# A minibinder against the ribonuclease P protein of Coriobacteriia

The target was the protein component of ribonuclease P from Coriobacteriia, part of the enzyme that trims the 5′ leader from precursor transfer RNA. Its site spanned helices, strands and loops, and combined phenylalanines and alanines with positively charged arginines and lysines.

Target sequence: MQTIKSHQDFERVFTQGKRLNHPLIRMVICDCVSEGDPARVAFAAAKRLGNAVVRNRSKRVLREAARSCQLPIEGREIILFATPRTRSASPEEMREALQTLLRRARVAAPSARS

The starting binder, 76 residues long, faced this site mainly with four strands: EYVDSEELMRKYGYSDATNYALEDSYRLEADDGSYPLYIIRGYDKNGKLYDYEFVFFVDENGNETFISAEAVEVEQ

The two are predicted to dock like this:
């Protein structure tokens, strides 16, 4: 899975992206990459969730939800943020939460483009 | 982690918000620094609940740069 790592990519997403919130996931999504450029996803966990082990577990839950929704999506850069509820959500709840956020962002369900 | 929520709200254009407090903070790691992100939850002048998001960049030398501020409505 390709992840957002560059300063340029993060800055673009934060300055141009759309914010959407759900009790299980916060999302920032940007349709600001050129067609053909690698689509990327990043995962974040709140510092108040605890130590690195707890935060990494929350990120793993997000990563599994992203795979189940077939992220990354071509033409998109997406940042997913865990909430205090993320760690204890079922895989199905997480998948549904992310699908809801993608619909609200007006992104087609798992893109037919790859 | 401590952040001066009043300073952020005043400095970045949200001085008319009320009853706010830090809701969450994050740090994303990039190749050449990191992005601290703060979410402050409070009410706007009309009584609507918002998450006020602030994003900064901290380079390898510790220099901090402001990146963005945005208010996202929280449905009640």
């Amino acid at each position: 899975m390709q992840t957002i790592k560059s300063h340029q990519d993060f800055e673009r997403v934060f300055t141009q992206g759309k914010r959407l919130n759900h009790p299980l996931i916060r999302m920032v999504i940007c349709d600001c990459v050129s067609e053909g450029d690698p689509a990327r996803v990043a995962f974040a966990a709140a510092k108040r969730l605890g130590n690195a082990v707890v935060r990494n577990r929350s990120k793993r839950v997000l990563r599994e939800a992203a795979r189940s929704c077939q992220l990354p999506i071509e033409g998109r850069e997406i940042i997913l943020f865990a909430t205090p509820r993320t760690r204890s959500a079922s895989p199905e709840e997480m998948r549904e939460a992310l699908q809801t956020l993608l619909r609200r962002a007006r992104v087609a369900a798992p893109s037919a483009r790859s | 982690e401590y952040v001066d929520s009043e300073e952020l709200m005043r400095k970045y254009g949200y001085s008319d918000a009320t009853n706010y407090a830090l809701e969450d903070s994050y740090r994303l790691e990039a190749d050449d620094g990191s992005y601290p992100l703060y979410i402050i939850r409070g009410y706007d002048k009309n009584g609507k609940l918002y998450d006020y998001e602030f994003v900064f960049f901290v380079d390898e030398n510790g220099n901090e740069t402001f990146i963005s501020a945005e208010a996202v409505e929280v449905e009640q």

All structures here, and all verdicts on binding, came from computation and not from experiment. Each step made one mutation in the template, meaning the best design up to that point, and was judged against it. Mutations always refer to the binder.

## The inner strands, opposite target Arg19 and His7

The first step, Glu53Asp, was predicted to leave binding about the same. On binder strand 3, Glu53 had rested against target Arg19 and formed a salt bridge with it, and the shorter aspartate did both as well. A few contacts appeared elsewhere, including a hydrogen bond from binder Asp51 to target Asn21, without a net benefit. Either acid apparently could reach the flexible arginine, and the template kept glutamate.

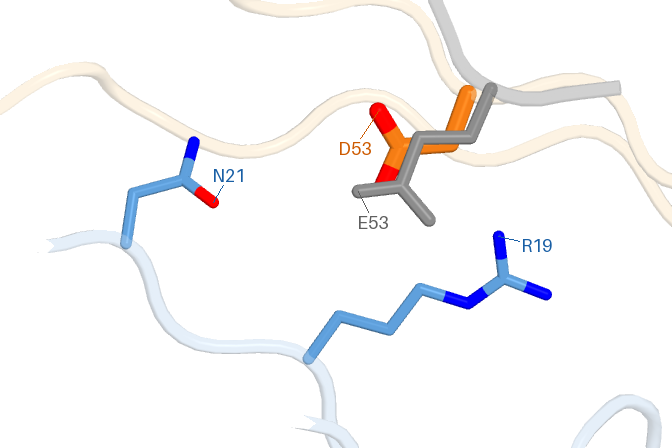
Glu53Asp, with the old side chain in gray, the new one in orange, and target Arg19 and Asn21 in blue. Each close-up shows one of several predicted models, with close polar atoms joined by dashes; the text follows the consensus of the predictions, so the two can differ.

Tyr35Gln, on strand 2, was computed to be strongly unfavorable. The tyrosine had lain against target His7, Phe10 and Phe14 and hydrogen-bonded to both the side chain and the backbone of His7. Glutamine retained only the backbone bond and the contact with Phe10. Losses elsewhere included the backbone pairing of binder Ser25 with target Lys47. A slim, polar side chain probably could not cover this aromatic patch as a ring did.

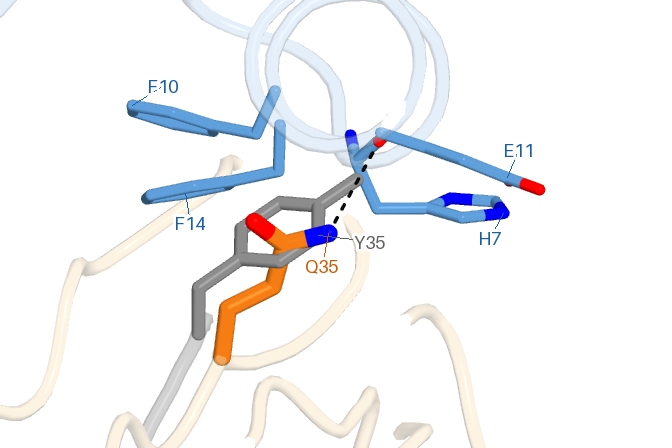
Tyr35Gln beside target His7, Phe10, Glu11 and Phe14.

## Strand 4 along the target's first helix

Ser68Met was predicted to weaken binding greatly. The serine had made hydrogen bonds to target Arg19 and to the backbone of target Phe14, whereas methionine merely leaned on Arg19. The likely cost was the exchange of a small, well-placed hydroxyl for a long nonpolar chain that could not satisfy the same polar partners.

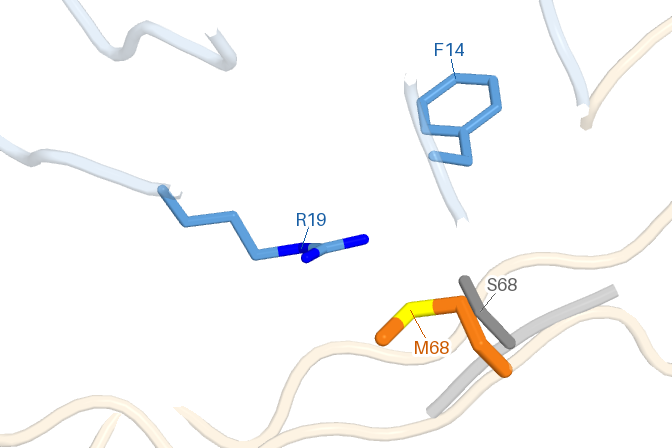
Ser68Met with target Phe14 and Arg19.

Next door, Ile67Tyr was computed to be highly unfavorable. Isoleucine had sat against target Glu11, but the tyrosine variant could not be placed reliably on the target, so its contacts were unknown. One possibility was that the longer, rigid ring did not fit beside the helix.

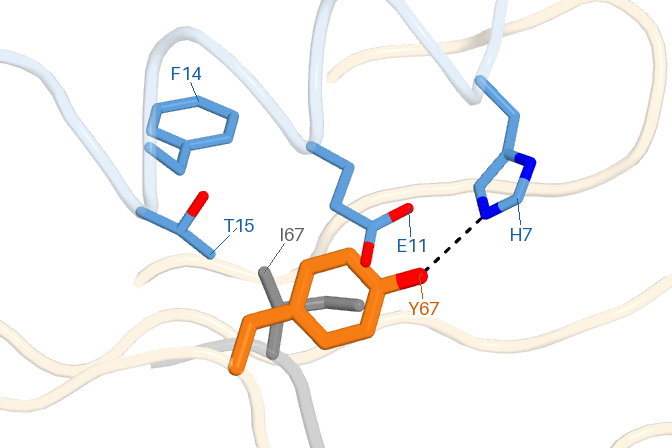
Ile67Tyr near target His7, Glu11, Phe14 and Thr15.

## Strands 1 and 2 over the target's sheet

For Leu28Gly, the prediction was a severe weakening of binding. From strand 1, the leucine had reached into a hydrophobic cluster formed by target Phe10, Phe14, Ala44 and Phe81. With glycine, no dependable arrangement of the complex emerged. Removing the side chain would leave that cluster uncovered, and the flexibility of glycine may also have unsettled the strand.

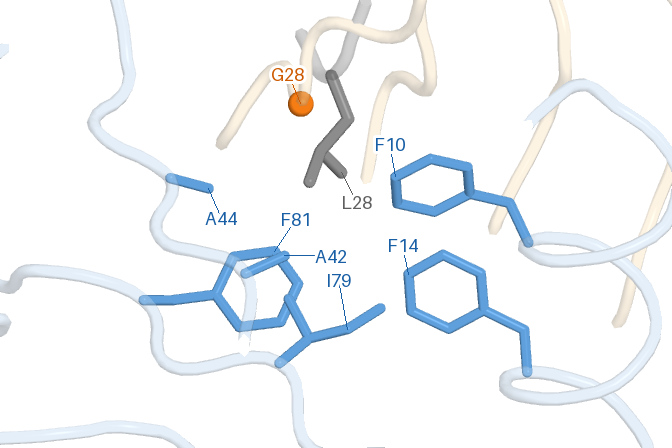
Leu28Gly among target Phe10, Phe14, Ala42, Ala44, Ile79 and Phe81.

Ile39Gly was computed to be very unfavorable. Isoleucine on strand 2 had touched target Arg26, and the variant had no trustworthy bound structure. That modest contact hardly explained so large an effect. Because branched residues favor strands and glycine generally does not, the damage may have been to the binder's own sheet.

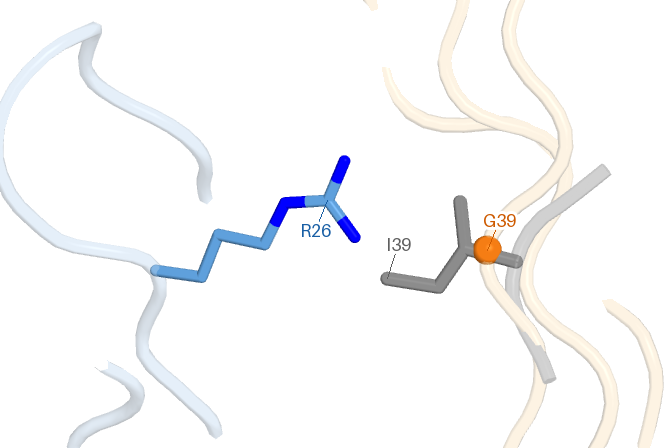
Ile39Gly opposite target Arg26.

## The chain ends and strand 4, among the target's basic residues

At the binder's amino terminus, Glu1Asp was computed to be roughly neutral. Glutamate had lain against target Lys47 in a salt bridge, while aspartate made no lasting contact with the target. An ion pair at a mobile chain end competes with water and often contributes little, which could explain the indifference. The starting design remained the template.

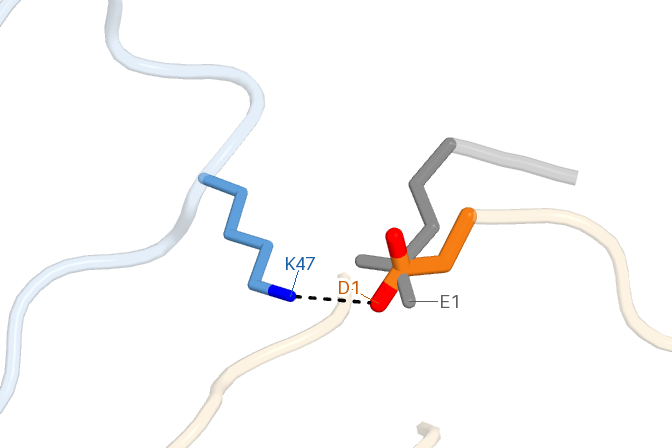
Glu1Asp and target Lys47.

Glu70Gln was predicted to strengthen binding, and it was carried forward as the new template. Both side chains rested on target Arg19, and the glutamate had formed no salt bridge there, so removing its charge sacrificed none. Elsewhere, binder Leu28 gained contact with target Ile79, and binder Asp51 gained a hydrogen bond to target Asn21. The local contacts did not explain the gain, although a neutral amide might have eased repulsion among the binder's many acids.

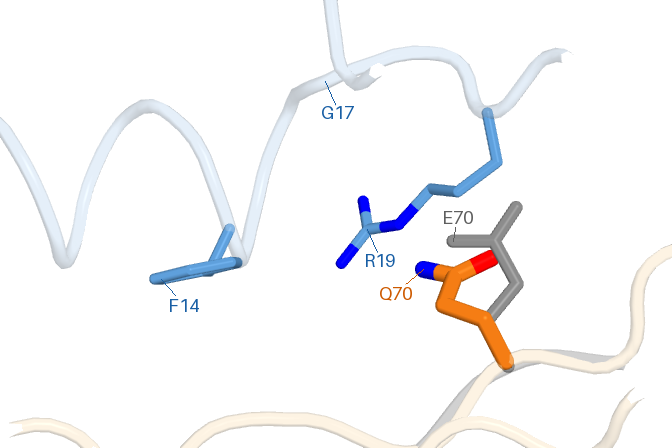
Glu70Gln alongside target Phe14, Gly17 and Arg19.

Near the carboxyl terminus, Glu75Leu made no appreciable difference to predicted binding and was not adopted. Glutamate had no persistent partner on the target, and leucine only grazed target Arg104. This loop position seemed too peripheral for a hydrophobic side chain to bury useful surface.

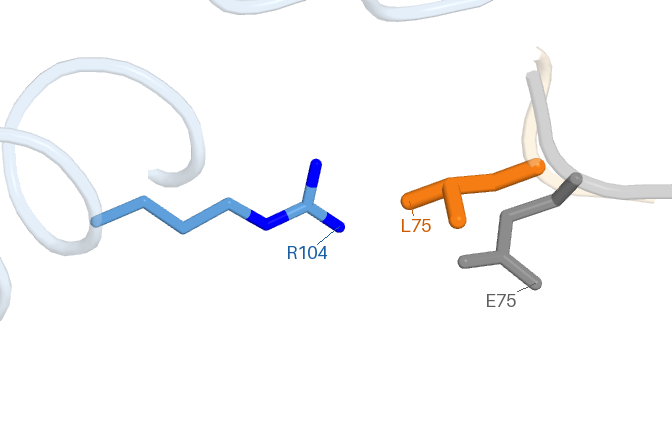
Glu75Leu and target Arg104.

## Strands 3 and 4, facing target Phe14 and Arg19

Val55Trp was predicted to weaken binding sharply. The valine on strand 3 had met target Phe14, whereas the tryptophan variant yielded no credible docked structure. Both residues are hydrophobic, so size was the more plausible problem: a space suited to valine probably could not hold an indole ring.

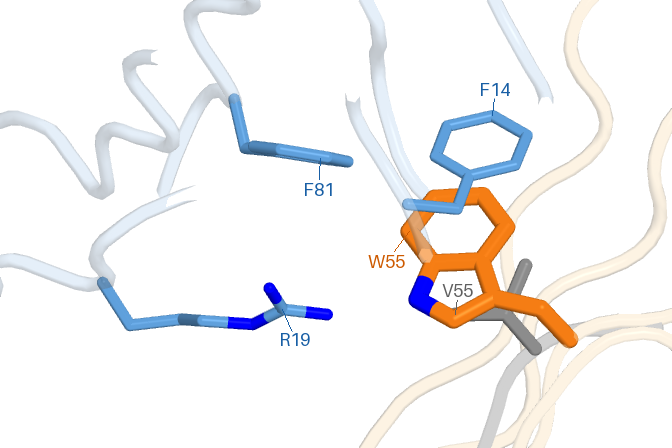
Val55Trp with target Phe14, Arg19 and Phe81.

Val72Thr was computed to be unfavorable. Threonine has nearly the shape of valine and preserved its contact with target Arg19, although the distant salt bridge between binder Glu1 and target Lys47 disappeared. That loss was a doubtful explanation, since Glu1Asp had given up the same bridge without penalty. Perhaps a methyl group suited the aliphatic stem of the arginine better than a hydroxyl did.

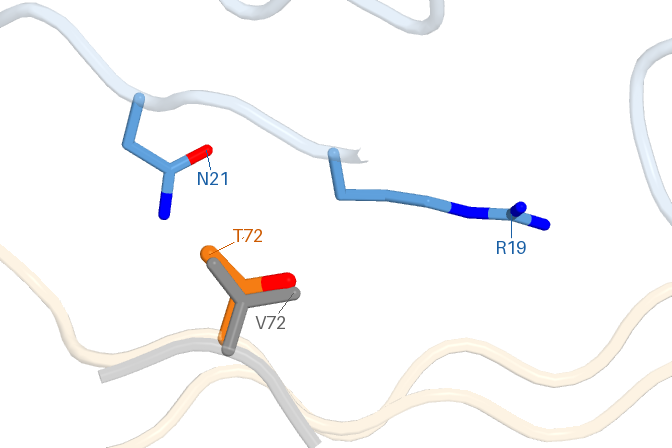
Val72Thr next to target Arg19 and Asn21.

## The outer strands of the binding face

On strand 1, Tyr26Phe was predicted to weaken binding. The template's tyrosine had lain across target Ala44, Ala45, Ala46 and Phe81 while hydrogen-bonding to target Arg26 and the backbone of target Ala82. Phenylalanine preserved the nonpolar contacts but lost the hydrogen bonds, and binder Glu53 no longer nestled against target Arg19. Since the two residues differ only by a hydroxyl, that group appeared to contribute here.

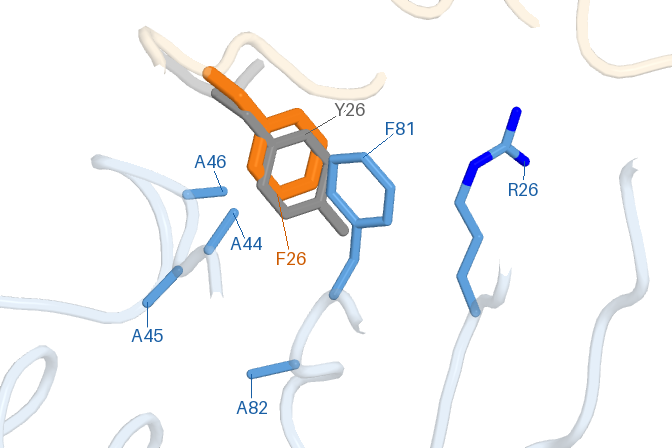
Tyr26Phe against target Arg26, Ala44, Ala45, Ala46, Phe81 and Ala82.

Ser68Leu, on strand 4, was computed to be strongly unfavorable. In this template the serine had hydrogen-bonded to target Arg19; with leucine, the binder's placement became uncertain. Taken with the methionine result, this suggested that the position needed a small or polar residue. The two properties could not be separated, because both replacements were larger and nonpolar.

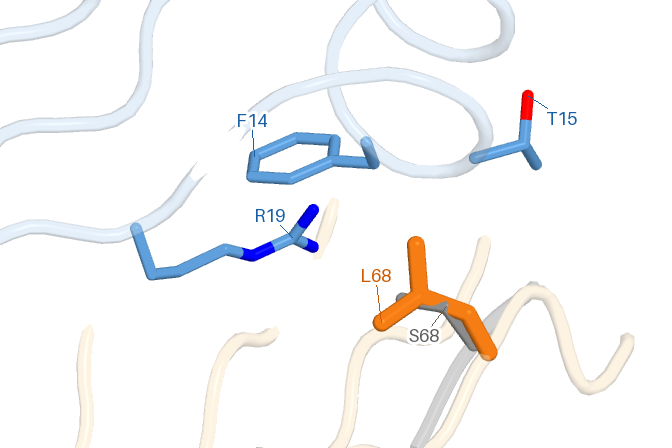
Ser68Leu, with the variant overlaid on the earlier design's pose, near target Phe14, Thr15 and Arg19.

Back on strand 1, Glu23Asp weakened predicted binding. Glutamate had held target Arg48 through a backbone hydrogen bond and a salt bridge, but aspartate maintained no contact with the target. Binder Leu28 also drew away from target Ile79. The charge was unchanged, so reach probably mattered here, in contrast to binder position 53, where the same shortening had been tolerated.

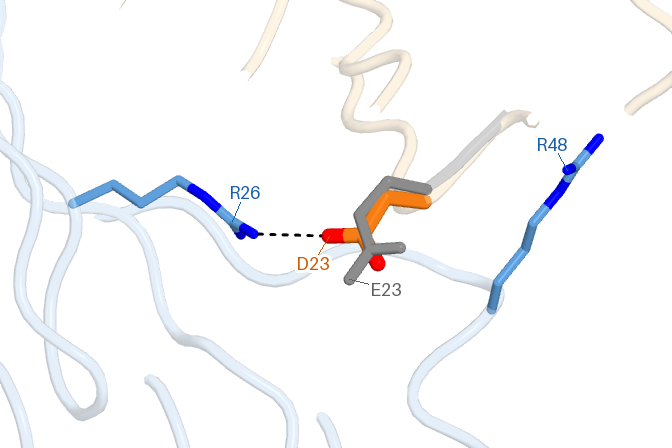
Glu23Asp with target Arg26 and Arg48.

## Along target His7 and Glu11

The computed effect of Phe57Ser was highly unfavorable. The ring on strand 3 had rested against target His7, and serine found no stable partner. Binder Tyr35 picked up a contact with target Ser6, but binder Tyr26 and Asp31 lost their hydrogen bonds to the backbones of target Ala82 and Lys5, respectively, and binder Leu28 left target Ala44. Such scattered changes suggested that the ring helped to seat the whole binder.

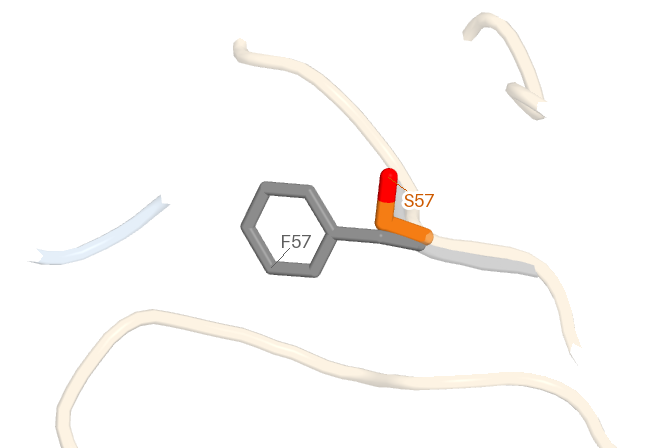
Phe57Ser, with the old binder overlaid on the new pose and no target residue near enough to be drawn.

Ile67Ala was predicted to weaken binding by a wide margin. The contact between isoleucine and target Glu11 gave way to a faint brush of alanine against target Thr15. Target Arg26 also lost its salt bridge with binder Asp24 and its hydrogen bond with binder Tyr26. As tyrosine had fared badly too, position 67 seemed to call for a medium-sized, branched side chain.

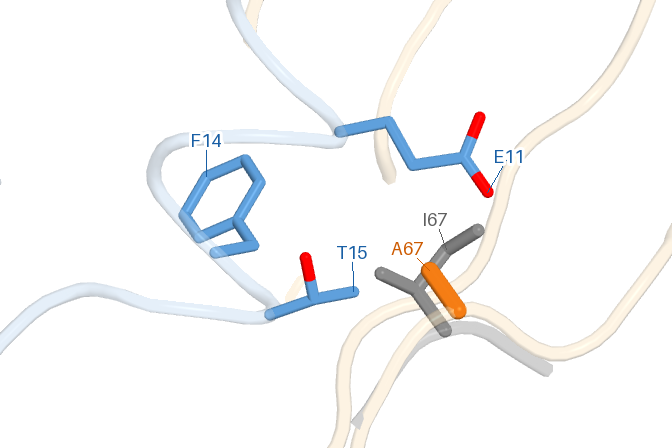
Ile67Ala beside target Glu11, Phe14 and Thr15.

## Around the target's phenylalanines

Tyr26Gln was computed to be very unfavorable. Tyrosine had combined a broad contact over the target's alanines and Phe81 with hydrogen bonds to target Arg26 and Ala82; the glutamine variant gave no reliable complex to inspect. The penalty exceeded that for phenylalanine, which implied that the ring was the foundation at this position and that a flexible hydrogen-bonding group could not stand in for it.

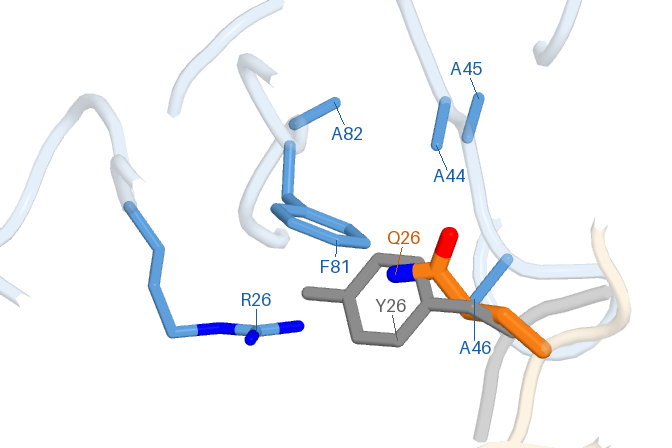
Tyr26Gln with target Arg26, Ala44, Ala45, Ala46, Phe81 and Ala82.

Tyr35Phe was predicted to strengthen binding, and it joined Glu70Gln in the template. Phenylalanine gave up the hydrogen bond to the backbone of target His7, but stayed against His7, Phe10 and Phe14 and added target Glu11. Binder Asp31 now bonded to that backbone and touched target Ser6, while binder Leu28 lost contact with target Ile79. Given the earlier glutamine result, the ring appeared to be what counted, and removing its hydroxyl may have let the nearby binder loop take over the polar partner. The same substitution thus had opposite predicted effects at positions 26 and 35.

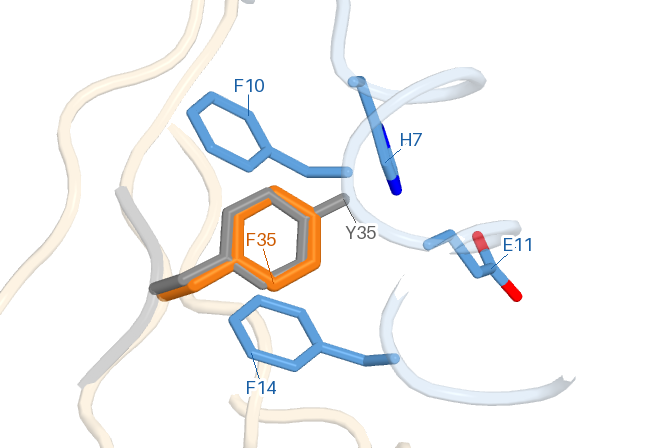
Tyr35Phe beside target His7, Phe10, Glu11 and Phe14.

On the same strand, Leu37Asn was computed to be unfavorable. Leucine had spanned target Phe14 and Phe81, whereas asparagine reached only Phe14, and binder Asp31 lost its contact with target Ser6. Although similar in outline to leucine, the polar amide was probably a poor match for these aromatic rings.

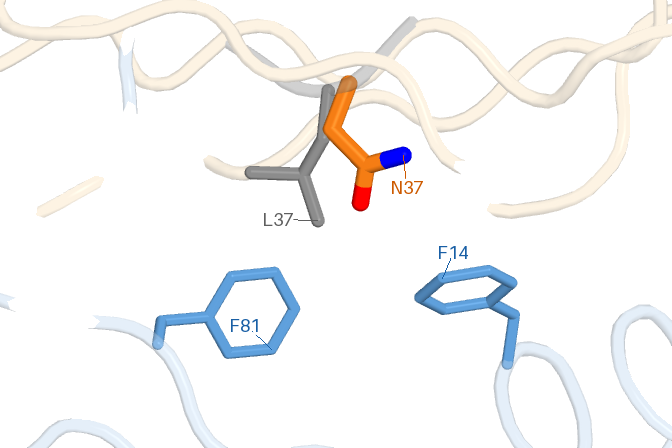
Leu37Asn with target Phe14 and Phe81.

## The interface as a whole

The best design carried Tyr35Phe/Glu70Gln and was predicted to bind much more strongly than the starting binder, with an interface modelled with confidence.

Its sequence was: EYVDSEELMRKYGYSDATNYALEDSYRLEADDGSFPLYIIRGYDKNGKLYDYEFVFFVDENGNETFISAQAVEVEQ

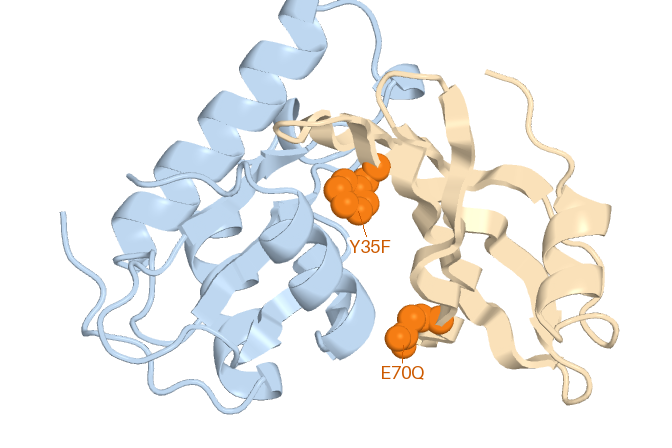
The whole final complex, with the target in pale blue, the binder in pale orange and the side chains changed by Tyr35Phe/Glu70Gln as orange spheres.

The predictions favored a closely fitted hydrophobic center over target His7, Phe10, Phe14 and Phe81. On the binder, this meant leucines at 28 and 37, a compact valine at 55, and phenylalanines at 35 and 57. Position 26 did best with tyrosine, whose ring covered the target's alanines and whose hydroxyl reached the backbone of target Ala82. Isoleucine suited position 67, opposite target Glu11, and position 39, where its role may have been structural.

Around that center, the predictions favored a long acid at binder position 23 for target Arg48. Facing target Arg19, they favored either acid at 53, serine at 68, neutral glutamine at 70 and valine at 72, so a basic site did not call for negative charge everywhere. The mutations at the chain ends mattered little. The changes to avoid, by these computations, were glycine in the contacting strands, polar replacements for the central rings and leucines, extra bulk at 55, 67 or 68, and shorter side chains at 23 or 67.